Mutations in a nanobody against a HicB-like antitoxin from Pseudomonas

The target is the HicB-like antitoxin of toxin-antitoxin system domain-containing protein from Pseudomonas, possibly one domain of it.

Target sequence: MHYPIIIEWGDERTAPGIEIPDIPGAVTAGATFEEAYDAAIEIVQTLLQKIRAEGLQIPLPTSVNKHRDNPEFAGRGWGMLKI

Starting nanobody, the first template, numbered sequentially from its first residue: QVQLVESGGGSVQAGGSLRLSCAASGSTLSNYVMAWFRQAPGKGREGVAVILPNGKTFDAVKGRFTISQDNAKNTLYLQMNSLKPEDTAMYYCAAIDKDTTTGVHLLPGGFDYWGQGTQVTVSS

Structure prediction before any mutation:
Amino acid sequence: MHYPIIIEWGDERTAPGIEIPDIPGAVTAGATFEEAYDAAIEIVQTLLQKIRAEGLQIPLPTSVNKHRDNPEFAGRGWGMLKI
Amino acid sequence: QVQLVESGGGSVQAGGSLRLSCAASGSTLSNYVMAWFRQAPGKGREGVAVILPNGKTFDAVKGRFTISQDNAKNTLYLQMNSLKPEDTAMYYCAAIDKDTTTGVHLLPGGFDYWGQGTQVTVSS
């Protein structure tokens, strides 16, 4: 499955981070982008396993274009997280 | 074990500002990754901001909230600007031990220590 991700690159004051709009609460940060990305993979896999173990339906990925049309995400950088 | 107590909550009109404080005791904040969470009525607890060991911050509210800490006072802060009714929630500070983990997530299950919360109410 491929989840669209919002990429924050960070700067001198702010950390790089990743948000996953289709999975509520799935937000990570790290000292580097690679650390934030690795944390995003790990926590998404953990959340999906827990949701399935509880017999609940997992949040399905939607297209990145659907999220880019949302004004709250205007001007954001996008990528994909393969699970 | 670190103990956390939030303060500074209250009622404010939309567009206003508040500064929340989180006083720590029993250990120093420099031993922890510190974060703010919030919980609106009937909703789950969600991450708002985190300060990493390198001093850099991540803000899930997109430039309206600023997390900072004062290690000399052993206090974590959340400066909240341009408040909206949607920001109405109980606000919690939270901590997890600094260890060898490299990335952090803003899920409540990743944090071990919690304050009792302080209420923020934003009226239209």

The structures and binding effects described here were all computed, not measured.

The first mutant carried N54F/F58I/G103S. Together these mutations were predicted to render the binder far less sticky toward the target. In the template, F58 in CDR2 packed against the target's E8, G17, V27 and A29, while N54 (CDR2) lay near A31 and G103 (CDR3) near A29, G30, E35 and A39. The model gave no reliable placement for the mutant, so its new contacts are unknown. One possible reason is that isoleucine lacks the flat aromatic ring that F58 laid over this patch, but the three mutations were not separated. The template was unchanged.

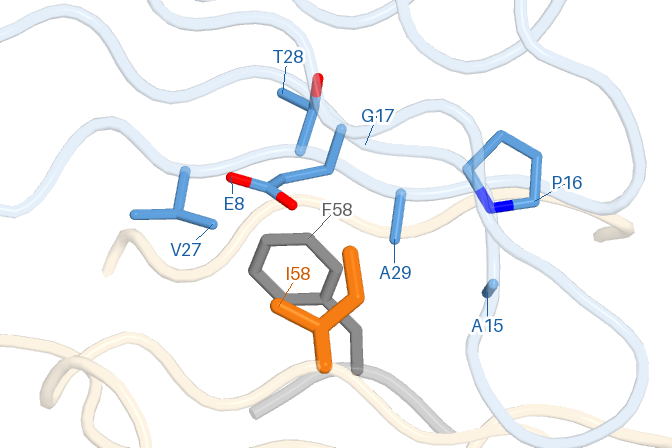
F58I in close-up, with the old side chain gray, the new one orange and the target's residues blue, including E8, G17, V27 and A29. These views use one predicted model apiece and draw its polar contacts as dashes; the text follows the consensus of the predictions, so the two can differ.

The next mutant was K56E/L107R. Its predicted affinity, set against the template, came out far behind. K56, in CDR2, had used its side chain to hydrogen-bond to the backbone of the target's D11, and it also packed against E12, R13, T14 and A15. L107, in CDR3, had sat against G25, I43 and L47. Again no trustworthy pose emerged. Glutamate puts a negative charge beside the acidic D11 and E12, which may have hurt, though L107R could equally be to blame. The template stayed as it was.

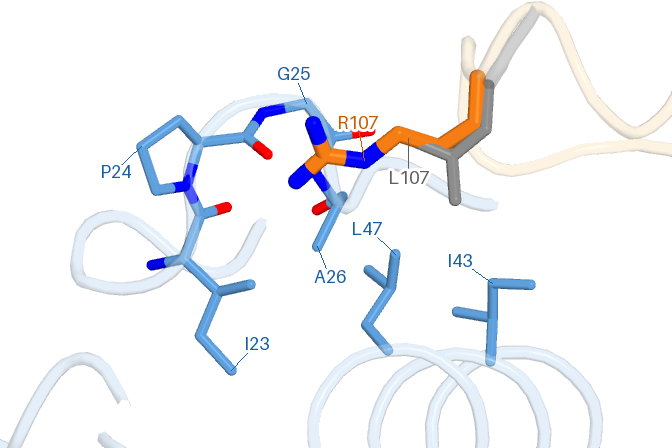
L107R, with the mutant laid onto the earlier design's pose, near the target's G25, I43 and L47.

T102S/G103L/L107R changed three CDR3 residues at once. This mutant was predicted to stick to the target far worse than the template did. T102 had only grazed the target's E35, G103 had lain lightly against A29, G30, E35 and A39, and L107 had packed on G25, I43 and L47. The mutant's pose was too uncertain to read. Arginine's charge probably suits the greasy I43 and L47 poorly, but the trial cannot say how much each mutation contributed. The template was kept.

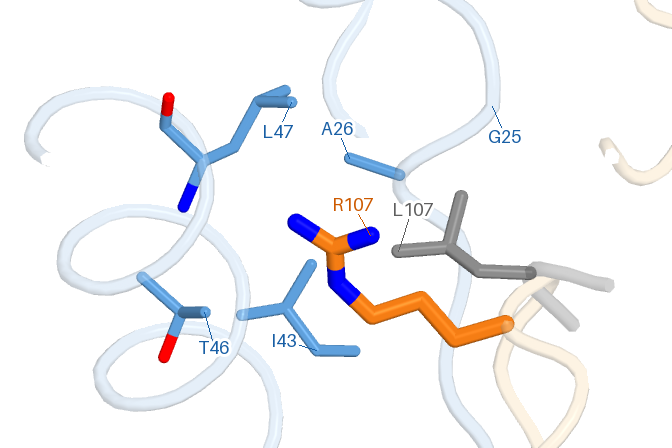
L107R in close-up, near the target's G25, I43 and L47.

F58Q/H105F/L106Y came next, and was predicted to render the binder less sticky toward the target. Q58 hydrogen-bonded through its side chain to the backbone of A15 and touched A29, but F58's packing on E8, G17 and V27 was gone. In CDR3, H105 had packed on I43, whereas F105 only brushed V27. L106 had paired its backbone with that of V27; Y106 still packed on V27 but lost the backbone hydrogen bond. The loss of that bond and of the aromatic ring at 58 may both have counted. The template did not change.

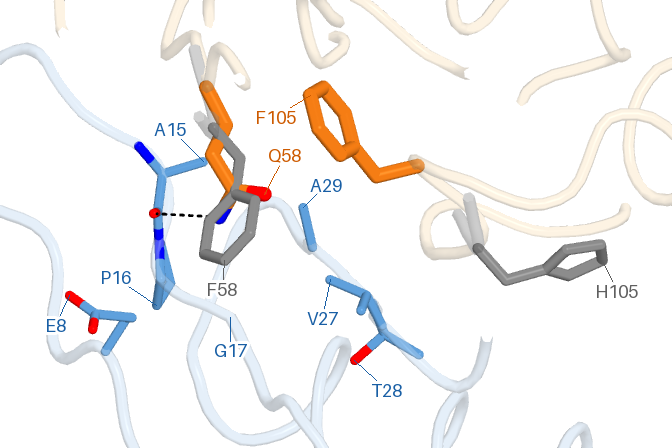
F58Q and H105F in close-up, near the target's E8, G17, V27 and A29.

The mutant L52I/T102K paired a CDR2 mutation with one in CDR3. Its predicted affinity came out ahead of the template's. L52 had packed on the target's A15 and G30; I52 kept both and added A29. K102, like T102 before it, made only slight contact with E35. Isoleucine may simply have fitted these small residues better, and lysine's positive charge near the acidic E35 may have helped; the two effects were not separated. Both mutations were carried into a new template.

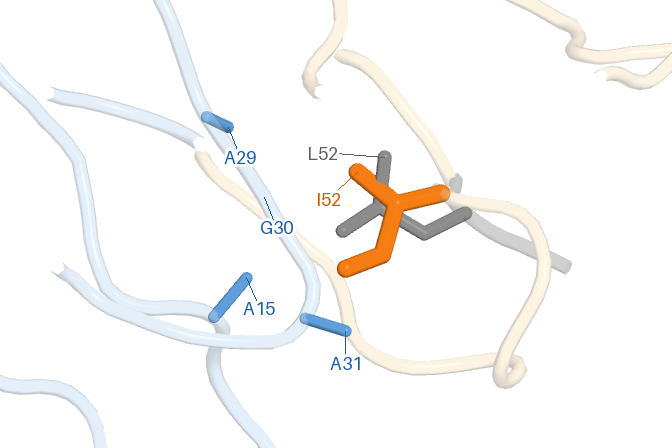
L52I in close-up, near the target's A15, A29 and G30.

F58Y was then tried alone. The mutant was predicted to stick to the target about as well as the template. Y58 kept all of F58's packing, on E8, P16, G17, V27 and A29, and gained a hydrogen bond to E19. The ring was preserved, which may be why little was lost; the extra hydrogen bond brought no clear predicted benefit. F58 stayed in the template.

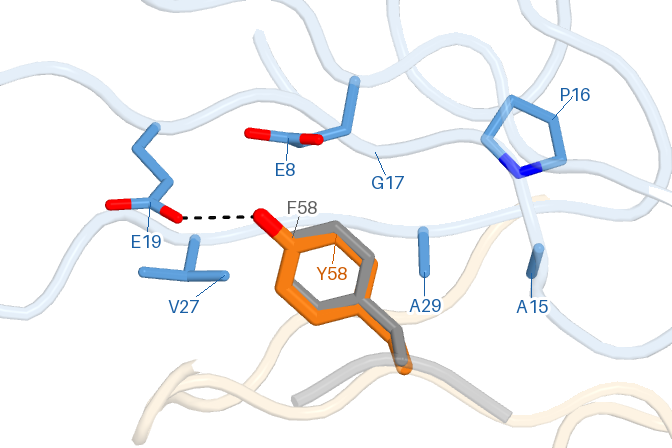
F58Y in close-up, near the target's E8, P16, G17, E19, V27 and A29.

L107T, another single mutation, was predicted to render the binder stickier toward the target. On its face this is surprising, because L107 had packed on G25 and I43, and the smaller T107 kept only I43. Elsewhere, however, I52 now reached A31 and H105 formed a hydrogen bond to the acidic E42. That new polar contact may have outweighed the lost packing. T107 joined the template.

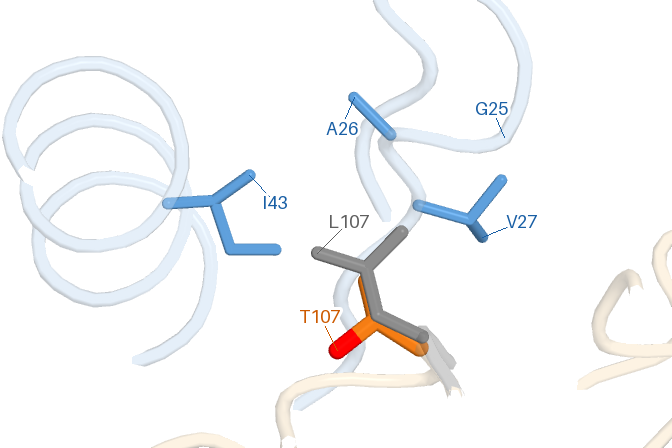
L107T in close-up, near the target's G25 and I43.

With I52Q/V104D, the predicted affinity fell far behind the template's. I52 had packed on A15, A29, G30 and A31; Q52 kept only a side-chain hydrogen bond to the backbone of G30. V104, in CDR3, had paired its backbone with that of A29. D104 bonded to A29's backbone through its side chain instead, and packed on T28 and A39. H105 gained a backbone pairing with A29 but lost its contacts with A39 and E42, including the hydrogen bond to E42. The disturbed CDR3 contacts may explain the drop, though the two mutations came together. The template was left alone.

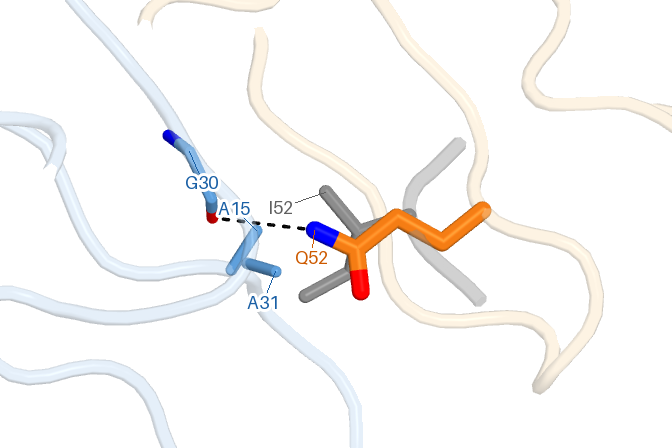
I52Q, with the old binder laid onto the new pose, near the target's A15, G30 and A31.

V104E tested an acidic residue at position 104 by itself. This mutant was predicted to stick to the target far worse than the template. Yet E104 kept the backbone hydrogen bond with A29 and even packed against that residue. The contacts alone therefore do not account for the fall; a plausible cause is a negative charge held against a small nonpolar alanine, with no positive partner among its contacts. V104 was retained.

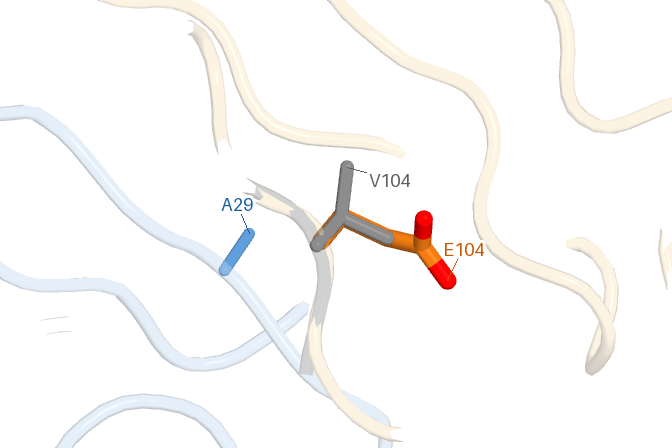
V104E in close-up, beside the target's A29.

H105P was predicted to leave the binder about as sticky toward the target as before. H105 had packed on A39, E42 and I43 and hydrogen-bonded to E42; P105 kept only I43. At the same time K62, a framework residue, formed a salt bridge with the target's E8. That new attraction between opposite charges may have made up for the loss. The template kept H105.

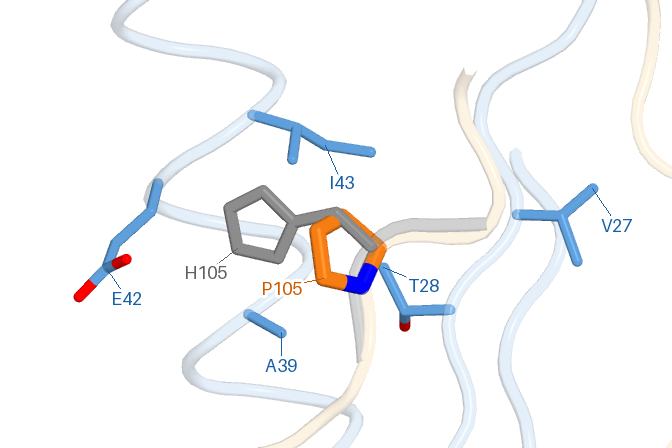
H105P in close-up, near the target's A39, E42 and I43.

F58Y was tried again, now on the template carrying I52, K102 and T107. Its predicted affinity came out roughly even with the template's once more. Y58 packed on the same residues as F58 (E8, G17, V27 and A29), this time without a hydrogen bond to E19. Tyrosine keeps the aromatic ring, which fits the unchanged result. F58 remained.

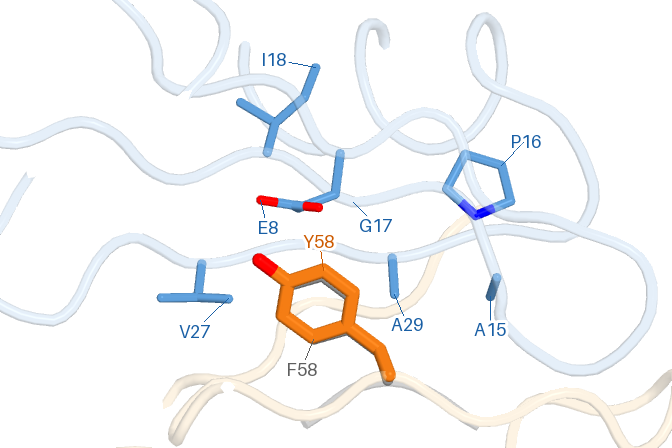
F58Y in close-up on the later template, near the target's E8, G17, V27 and A29.

The V50F mutant changed a CDR2 residue that had made only glancing contact with A29. It was predicted to stick to the target far worse than the template. F50 did pack on A29, K62 came up against E8, and H105's side chain hydrogen-bonded to the backbone of A39, while I52 lost A31. More contacts did not mean a better prediction here; the ring may be too bulky for this spot. V50 stayed.

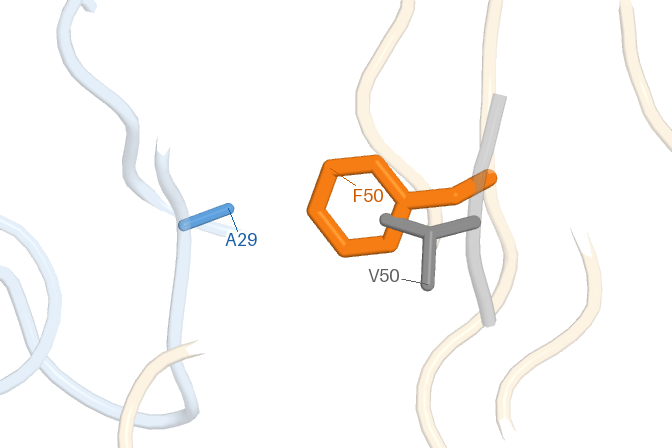
V50F in close-up, beside the target's A29.

F58Y/T107Y/G110S was predicted to render the binder stickier toward the target. Y58 packed on E8, P16, G17, E19, V27 and A29 and hydrogen-bonded to E19. Y107 packed on G25, I43 and L47, where T107 had reached only I43. S110, at a CDR3 position that had made no lasting contact, now grazed I43, and I52 lost A31. Since F58Y alone had twice made little difference, the wider packing of Y107's large ring is a likely contributor, but T107Y and G110S were not tested apart. All three mutations entered the template.

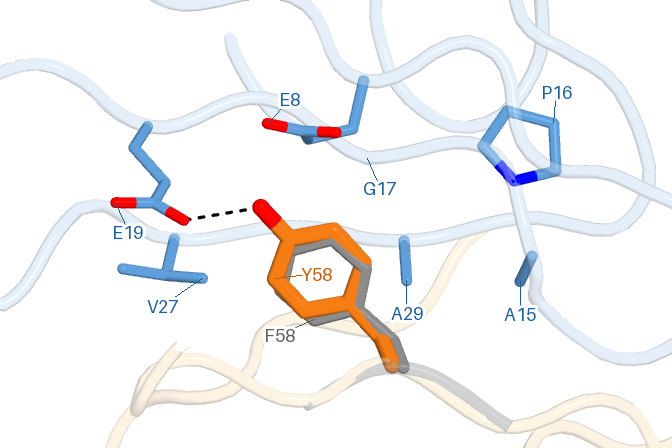
F58Y in close-up, near the target's E8, P16, G17, E19, V27 and A29.

For N54L/Y58M/L106R, the predicted affinity landed far behind the template's. Y58 had supplied the broad packing and the hydrogen bond to E19, L106 had paired its backbone with V27 and packed on it, and N54 had lain near A31. No dependable pose was found for the mutant. Methionine has no aromatic ring, and arginine would set a charge against the nonpolar V27; either might have done harm. The template was unaltered.

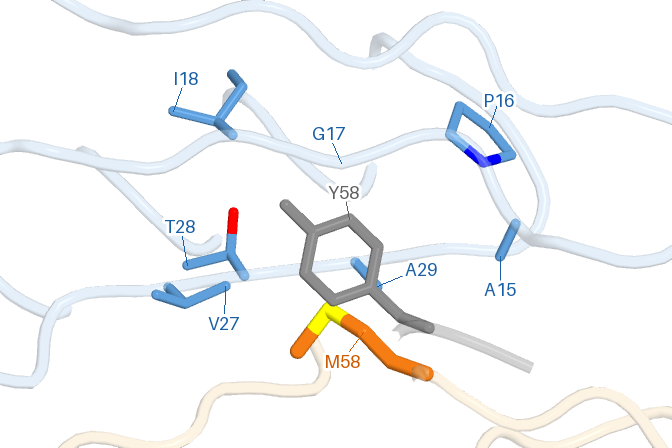
Y58M in close-up, near the target's P16, G17, V27 and A29.

Y107K/S110T was predicted to stick to the target far worse than the template. K107 held none of Y107's contacts with G25, I43 and L47, and T110 lost the light touch on I43. Neighbors shifted too. H105 exchanged its contact with A39 and its hydrogen bond to E42 for packing on T28 and a side-chain hydrogen bond to the backbone of G25, N54 packed on A31, and Y58 no longer packed on E19. Lysine's charge probably suits the nonpolar I43 and L47 badly. The template was kept.

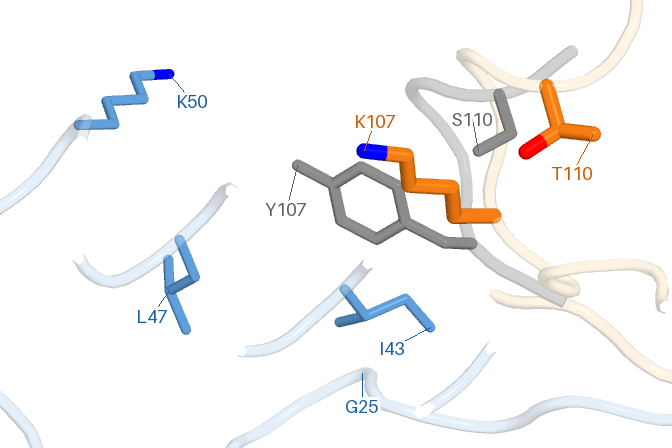
Y107K and S110T in close-up, near the target's G25, I43 and L47.

The T57K/G103Y mutant was predicted to be far less sticky toward the target. K57 preserved T57's backbone hydrogen bonds with R13 and A15. Y103 packed on D38, A39 and E42, where G103 had barely met the surface. Y58 gained A15, and I52 lost A29. One possible cost is lysine's positive charge near R13, but bulk at 103 could matter as well. Neither mutation was adopted.

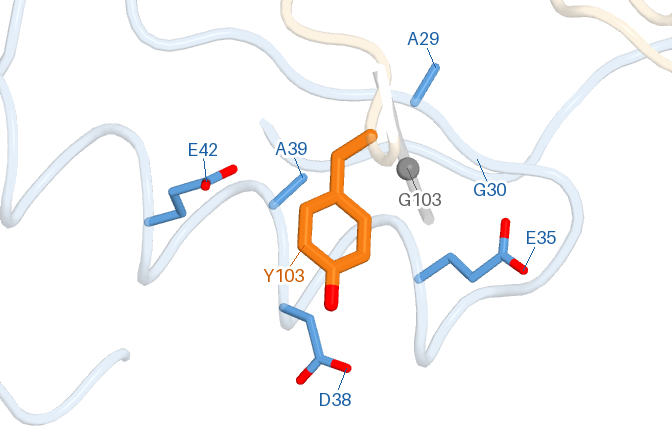
G103Y in close-up, near the target's D38, A39 and E42.

T100P/G103Y revisited tyrosine at 103 with a different partner. Its predicted affinity came out behind the template's. T100, in CDR3, had brushed E35, and P100 made no lasting contact. Y103 again packed on D38, A39 and E42, and K62 moved its salt bridge from E19 to E8. The added packing did not bring a gain, and the contacts do not show why. The template stood.

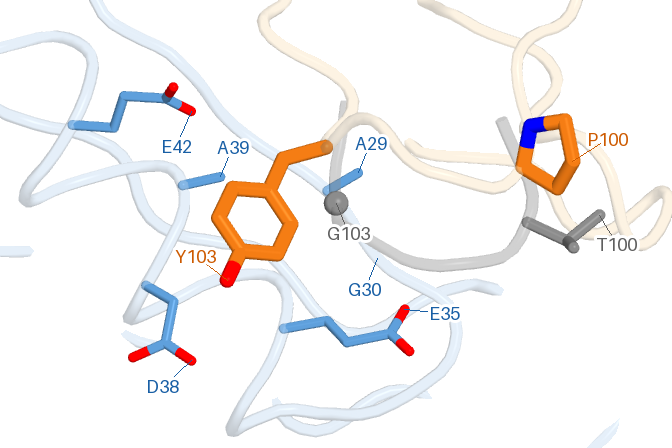
G103Y and T100P in close-up, near the target's E35, D38, A39 and E42.

T100S/V104I/H105F was predicted to stick to the target far worse than the template. S100 lost T100's faint contact with E35, while I104 kept the backbone hydrogen bond with A29. H105 had hydrogen-bonded through its side chain to the backbone of A39 and to E42, and had packed on A39, E42 and I43. F105 packed only on T28 and I43. I52 gained A31 and Y58 gained A15. Phenylalanine's side chain cannot hydrogen-bond, so the lost polar contacts may have weighed most, though the mutations were not separated. The template remained as it was.

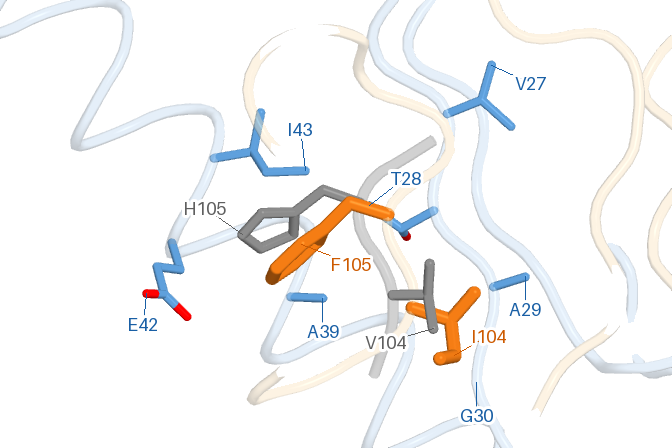
H105F and V104I in close-up, near the target's T28, A29, A39, E42 and I43.

The best design overall was therefore the template formed by F58Y/T107Y/G110S. Relative to the starting nanobody it carries L52I/F58Y/T102K/L107Y/G110S, and it was predicted to bind far better.

Best design: QVQLVESGGGSVQAGGSLRLSCAASGSTLSNYVMAWFRQAPGKGREGVAVIIPNGKTYDAVKGRFTISQDNAKNTLYLQMNSLKPEDTAMYYCAAIDKDTTKGVHLYPGSFDYWGQGTQVTVSS

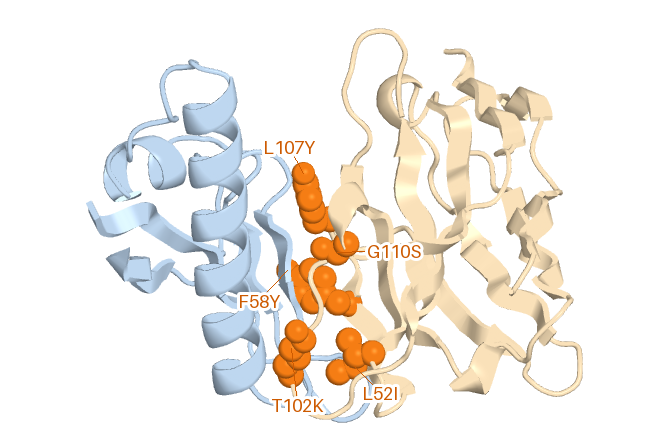
The whole complex of the best design, with the target pale blue, the binder pale orange and the side chains that differ from the start shown as orange spheres.

What does this target want from a binder? The predictions favor an aromatic residue at 58, set against E8, G17, V27 and A29. Phenylalanine and tyrosine were nearly interchangeable there, while glutamine, isoleucine and methionine appeared only in mutants that lost, always with other mutations. At 107, beside I43, threonine beat leucine on its own, and tyrosine came in with a further gain shared with other mutations. Arginine and lysine there always accompanied large losses, so a charge is best avoided.

At 52, a compact nonpolar side chain suits A15, A29 and G30; isoleucine arrived in a winning pair and glutamine in a losing one. K56 is worth keeping for its hydrogen bond to D11's backbone, although its one replacement, glutamate, was not tested alone. Valine is the safest choice at 50, where phenylalanine was costly by itself, and at 104, where glutamate was. The backbone pairings of T57 with R13 and A15, V104 with A29 and L106 with V27 also seem worth preserving, but V104E shows that keeping such a bond is not enough.

Position 105 is less settled. Histidine can reach E42 and A39, proline did about as well, and phenylalanine appeared only in losing combinations. Glycine at 103 is the cautious choice, since every mutant that replaced it lost, though never through that mutation alone. Finally, K62 can pair with the acidic E8 or E19, so a positive charge there looks useful, even with R76 close by.